# Fitting a minibinder to a DUF559 domain

This site on the DUF559 domain-containing protein from Marinobacter sp. mixes nonpolar side chains with lysines, arginines and acids. A binder has to cover greasy surface without stripping water from charged groups that it cannot pair.

Target sequence: MRLSNADVDKLLSENKLNPSIARQIKQAQTVGKEHSKKVIKKLPVPTESKGEATVRIALMQAFGDWFDGGEIVCEYIPFESRRYRADFALPRYRIYIEVDGWSHHGAHLDAHHSDRERGLFFSQHDWLPFRVSHKQATQSPSMLTDALAGALQLRTPLDRESLKIEKLKNPETTYTRPCPVV

Starting design, a helical minibinder of 94 residues: QRLTKAEARRELYRGASEALQAVLQAADDDDDDDDDDDDDDDEEDLEELLEDVLRLFFYVDERLDKRGTFSPEEVQSYAALFQVLQDSARRKRQ

The structures and binding outcomes here are all computed, with no affinity measurements behind them. Each variant is compared with its parent, the best design so far. Target residues are labelled as such; all others belong to the binder.

## Contacts along the three helices

A6 in helix 1 rests against target D68, and L54 in helix 2 against target K50 and A53. Do A6N and L54D render the binder less effective?

Result: Yes, it is predicted to be less effective, and the parent stays. No reliable bound arrangement emerges. Placing a carboxylate at a nonpolar contact is a plausible cost, though neither replacement is isolated.

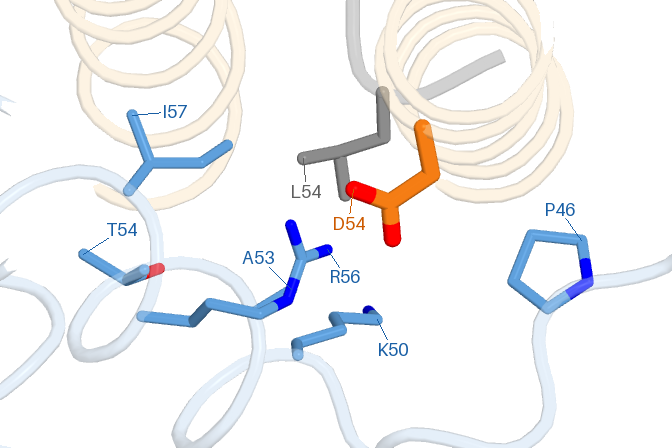
L54D, with the old side chain gray, the new one orange, and target P46, K50, A53, T54, R56 and I57 blue. These views use one predicted model apiece and draw its polar contacts as dashes; the text counts only contacts that most of the models share.

R63 in helix 2 hydrogen-bonds to target Q24, and E74 in helix 3 touches target I21. Which bin fits R63F with E74W: stronger binder, weaker binder, or no change?

Result: No predicted change, so the parent stays. Neither aromatic residue finds a lasting partner, suggesting that the original contacts contribute little.

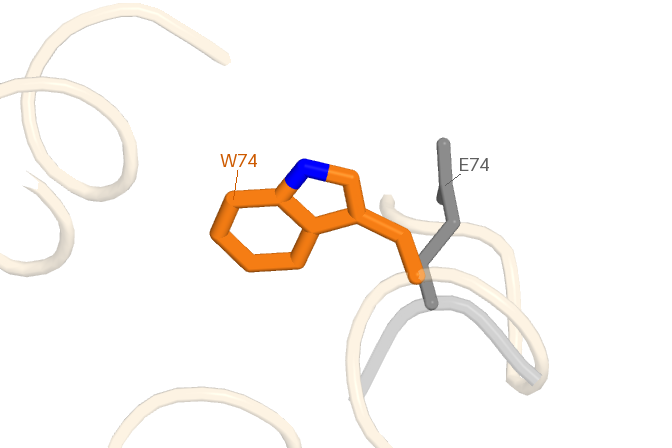
E74W, with the parent overlaid on the variant and no target residue near enough to draw.

S17 in helix 1 lies against target Q61. Does S17G make the binder stick better?

Result: Yes, predicted binding improves, and S17G is carried forward. G17 only grazes target I57 and Q61. Removing the side chain may let the helix settle more comfortably.

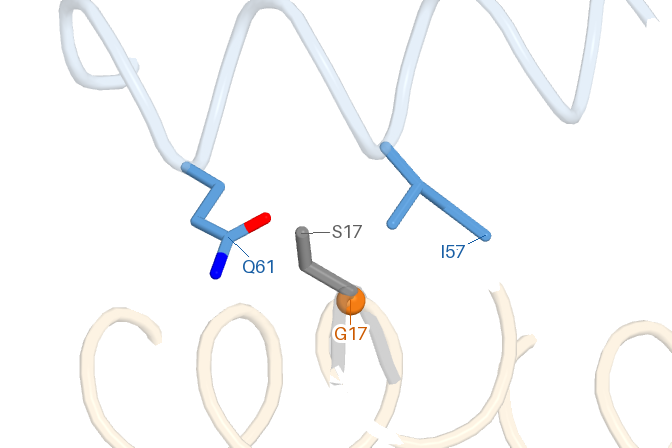
S17G beside target I57 and Q61.

Y13 in helix 1 covers target I57 and M60 and hydrogen-bonds to target R56. Y59 in helix 2 meets target I25, L43 and P44 and hydrogen-bonds to target Q24. Is Y13Q with Y59V a gain, a loss, or neutral?

Result: A large predicted loss, and both are discarded. The binder cannot be placed with confidence. Probably one or both rings supply packing that smaller side chains cannot.

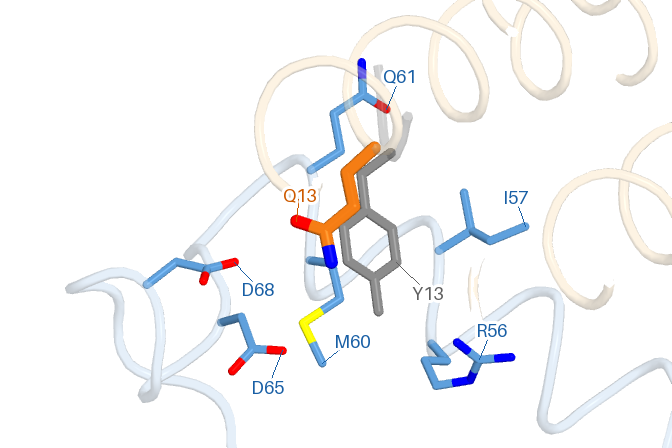
Y13Q among target R56, I57, M60, Q61, D65 and D68.

## The outer helices and their neighbours

R9 in helix 1 forms a salt bridge with target D68, while S88 in helix 3 brushes target M1. Is binding lost with R9A and S88D?

Result: No, predicted binding rises greatly, and this variant becomes the parent. The binder shifts, and D88 pairs with target K37. A9 still touches target D68, whose salt bridge passes to binder K5. Either new charge pair could favor this placement.

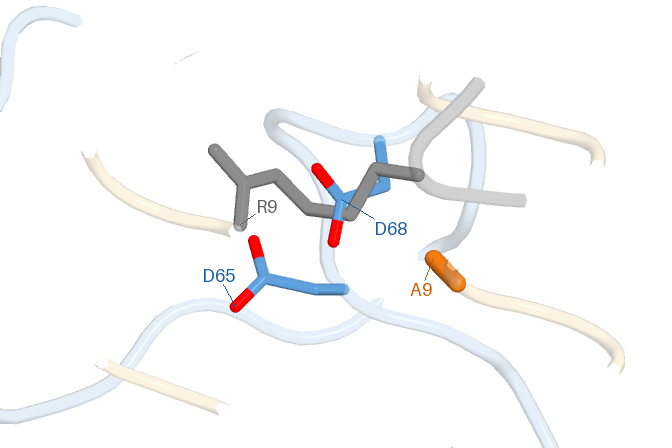
R9A near target D65 and D68.

Neither L64 in helix 2 nor E74 holds a steady contact in this parent. Do L64M and E74N render the binder less effective?

Result: Yes, far less effective by prediction, so neither is kept. N74 reaches target I21, while M64 remains without a partner. The binder moves and helix 1 loses packing at target D65 and D68, which may outweigh the contacts gained.

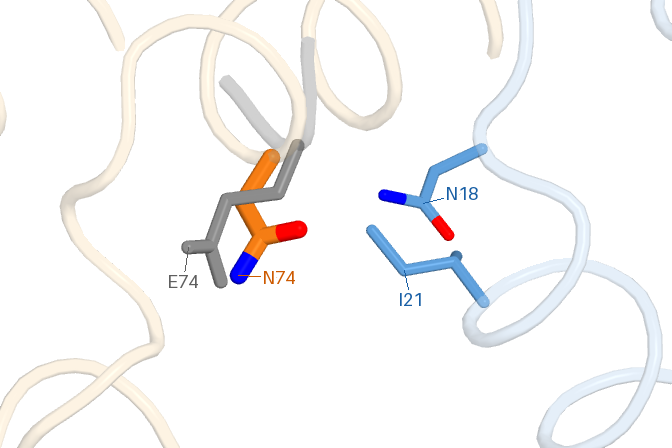
E74N near target N18 and I21, with the parent overlaid.

In helix 3, S77 skims target R2, and Y78 has no persistent target contact. Do S77A and Y78K give a stronger binder, a weaker binder, or no change?

Result: A much weaker predicted binder, and the parent stays. Neither new residue engages the target, yet the binder shifts and K5 loses target D68. Local contacts do not explain the movement.

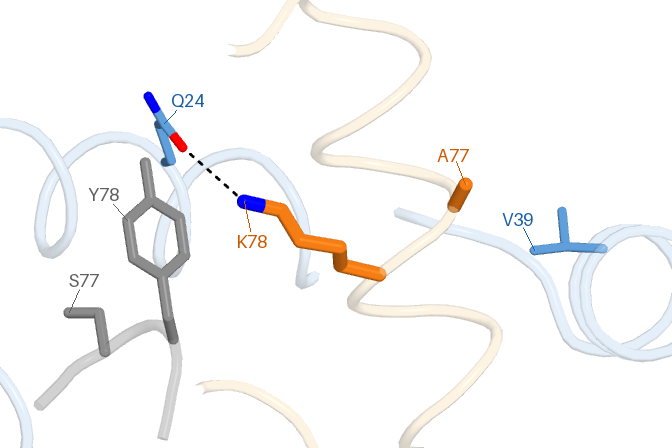
S77A and Y78K with target Q24 and V39, with the parent overlaid.

Y13 now lies against target M60 and D65 and hydrogen-bonds to target D68. L56 in helix 2 touches target I40. Do Y13K and L56A make the binder stick better?

Result: No, predicted binding is far worse, and both are dropped. No dependable complex emerges. Both variants that remove Y13 behave this way, suggesting that its ring matters, but each also shrinks another packing residue.

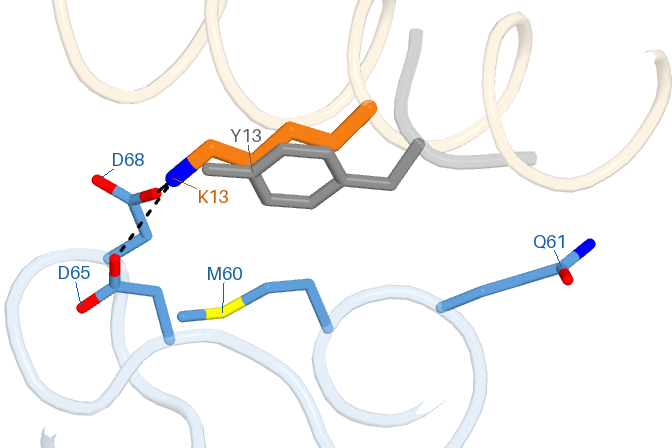
Y13K among target M60, Q61, D65 and D68.

L81 in helix 3 sits against target S36 and I40. Is L81M a gain, a loss, or neutral?

Result: A predicted gain, and M81 is kept. It contacts target V39, while binder L50 picks up target K50. Flexible, unbranched methionine may follow this surface better while preserving the nonpolar contact.

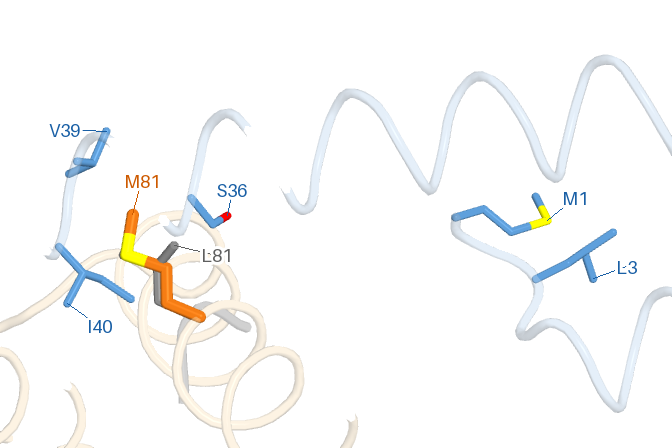
L81M with target M1, L3, S36, V39 and I40.

In helix 1, A16 scarcely reaches target I57, and L24 rests on target P141. Is binding lost with A16P and L24N?

Result: Yes, predicted binding declines sharply, and the parent stays. In a shifted complex, P16 meets target I57 and N24 hydrogen-bonds to the backbone of target Q139. Proline may distort the helix, and asparagine may be a poor substitute for leucine's greasy surface.

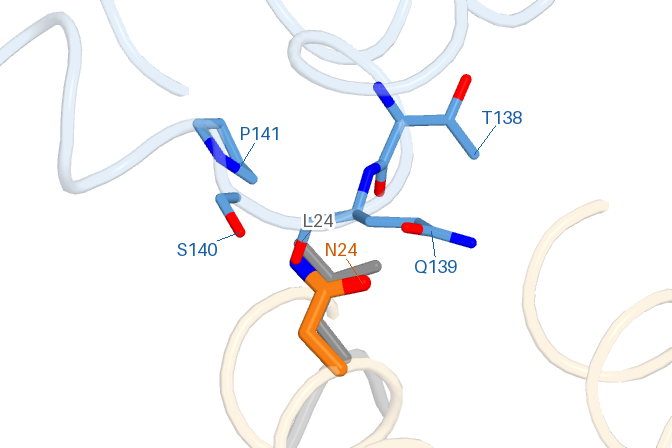
L24N beside target T138, Q139, S140 and P141, with the parent overlaid.

## The central patch and its charged flanks

F58 in helix 2 nestles against target P46, E48, A53 and R56. Does F58Y render the binder less effective?

Result: No, it is predicted to be about equally effective, and the parent stays. Tyrosine touches the same residues, so the ring probably does the work, with the hydroxyl merely tolerated.

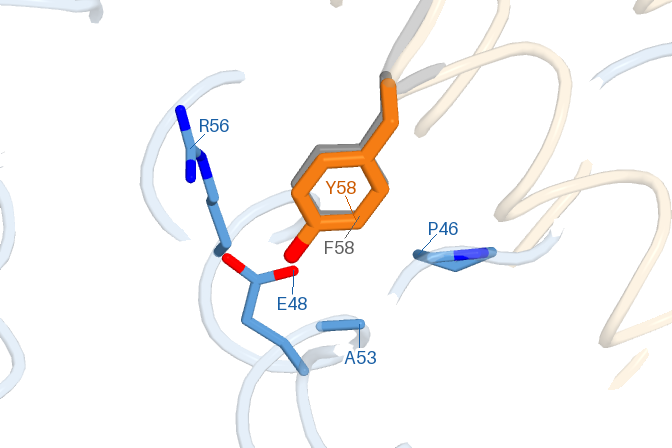
F58Y against target P46, E48, A53 and R56.

D88 forms a salt bridge with target K37. Which bin fits D88A: stronger binder, weaker binder, or no change?

Result: A weaker predicted binder, so D88 remains. Alanine makes no lasting target contact. This single replacement supports the inference that the charge pair is useful.

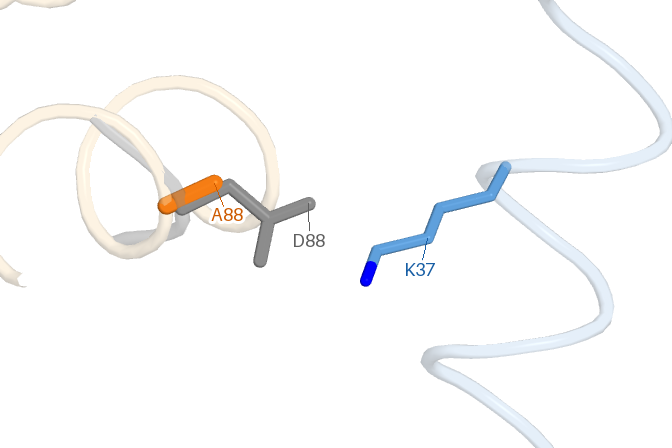
D88A beside target K37.

L54 touches target P46 and A53, which F58 also contacts along with target E48 and R56. Do L54I and F58Y make the binder stick better?

Result: Yes, predicted binding improves, and both are carried forward. I54 adds target K50, while Y58 keeps the ring's partners. Since F58Y alone is neutral, the gain probably reflects the fit of isoleucine's different branching, alone or together with Y58.

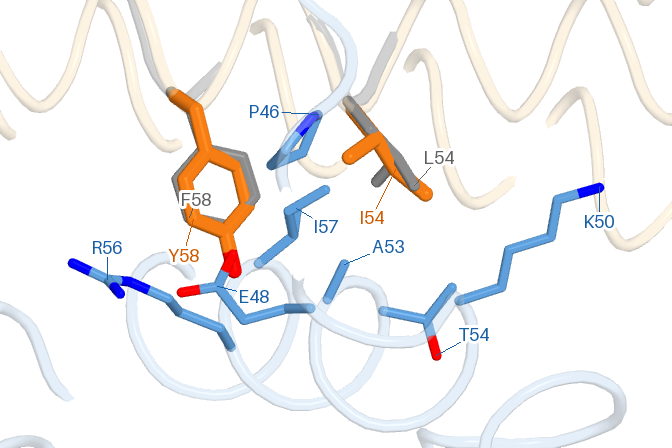
L54I and F58Y with target P46, E48, K50, A53, T54, R56 and I57.

E51 in helix 2 pairs with target K50, and I54 contacts target P46, K50 and A53. Is E51Y with I54Y a gain, a loss, or neutral?

Result: Neutral by prediction, and the parent stays. Y51 lies against target V45 and K50. Y54 adds target I57 and hydrogen-bonds to target T54 and the backbone of target K50. These additions may only offset the lost salt bridge.

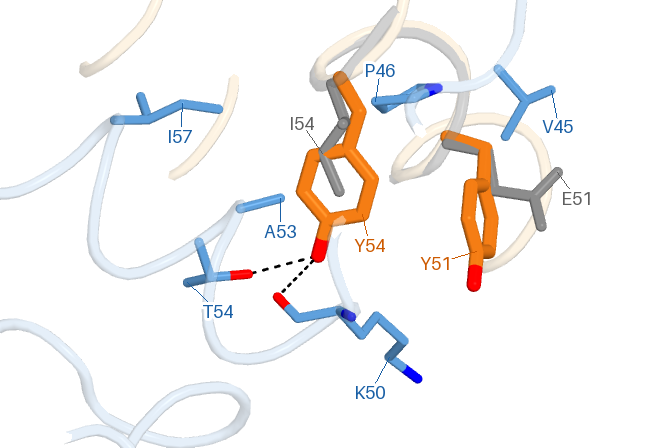
E51Y and I54Y with target V45, P46, K50, A53, T54 and I57.

A9 touches target D68, and Y58 covers target P46, E48, A53 and R56. Is binding lost with A9R and Y58F?

Result: Yes, predicted binding falls steeply, and neither is kept. F58 retains the same partners, but R9 takes over target D68 from K5. Arginine is the likelier cause, since the two rings are interchangeable beside L54, although that comparison may not hold beside I54.

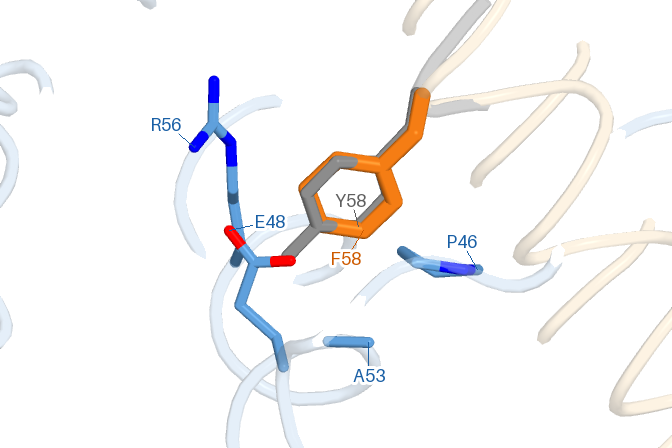
Y58F against target P46, E48, A53 and R56.

## The whole interface

The best design carries R9A, S17G, L54I, F58Y, L81M and S88D. It has a confidently modelled interface and is predicted to bind far better than the start.

Final sequence: QRLTKAEAARELYRGAGEALQAVLQAADDDDDDDDDDDDDDDEEDLEELLEDVIRLFYYVDERLDKRGTFSPEEVQSYAAMFQVLQDDARRKRQ

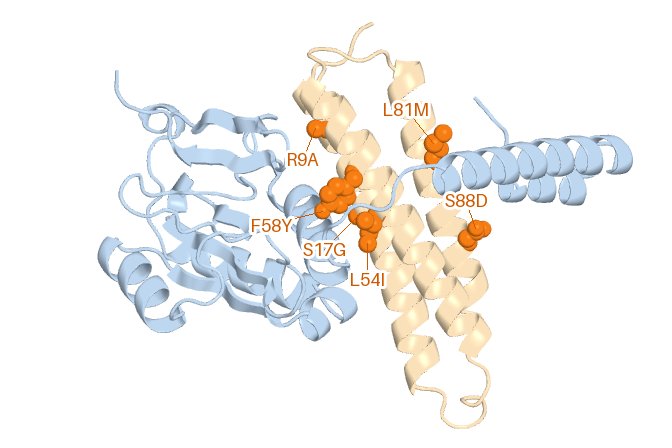
The final complex, with the target pale blue, the binder pale orange, and side chains that differ from the start as orange spheres.

The predictions favor a nonpolar centre: isoleucine at 54 and an aromatic ring at 58 over target P46 and A53, with L20 and F57 on target I57. Tyrosine at 54 is tolerated alongside Y51. Around this centre, Y13 covers target M60, L24 meets target P141, and Y59 meets target L43. L56 and flexible M81 both contact target I40 in the final model.

At the flanks, the predictions favor an acid at 88 for target K37, glycine at 17, and probably a small residue at 9 that leaves target D68 to K5. Judging from paired replacements, they disfavor aspartate at 54, proline within helix 1, and the loss of large packing side chains such as Y13. Even positions with little direct contact, such as 64, 74, 77 and 78, call for care, because replacements there can shift the whole modelled binder.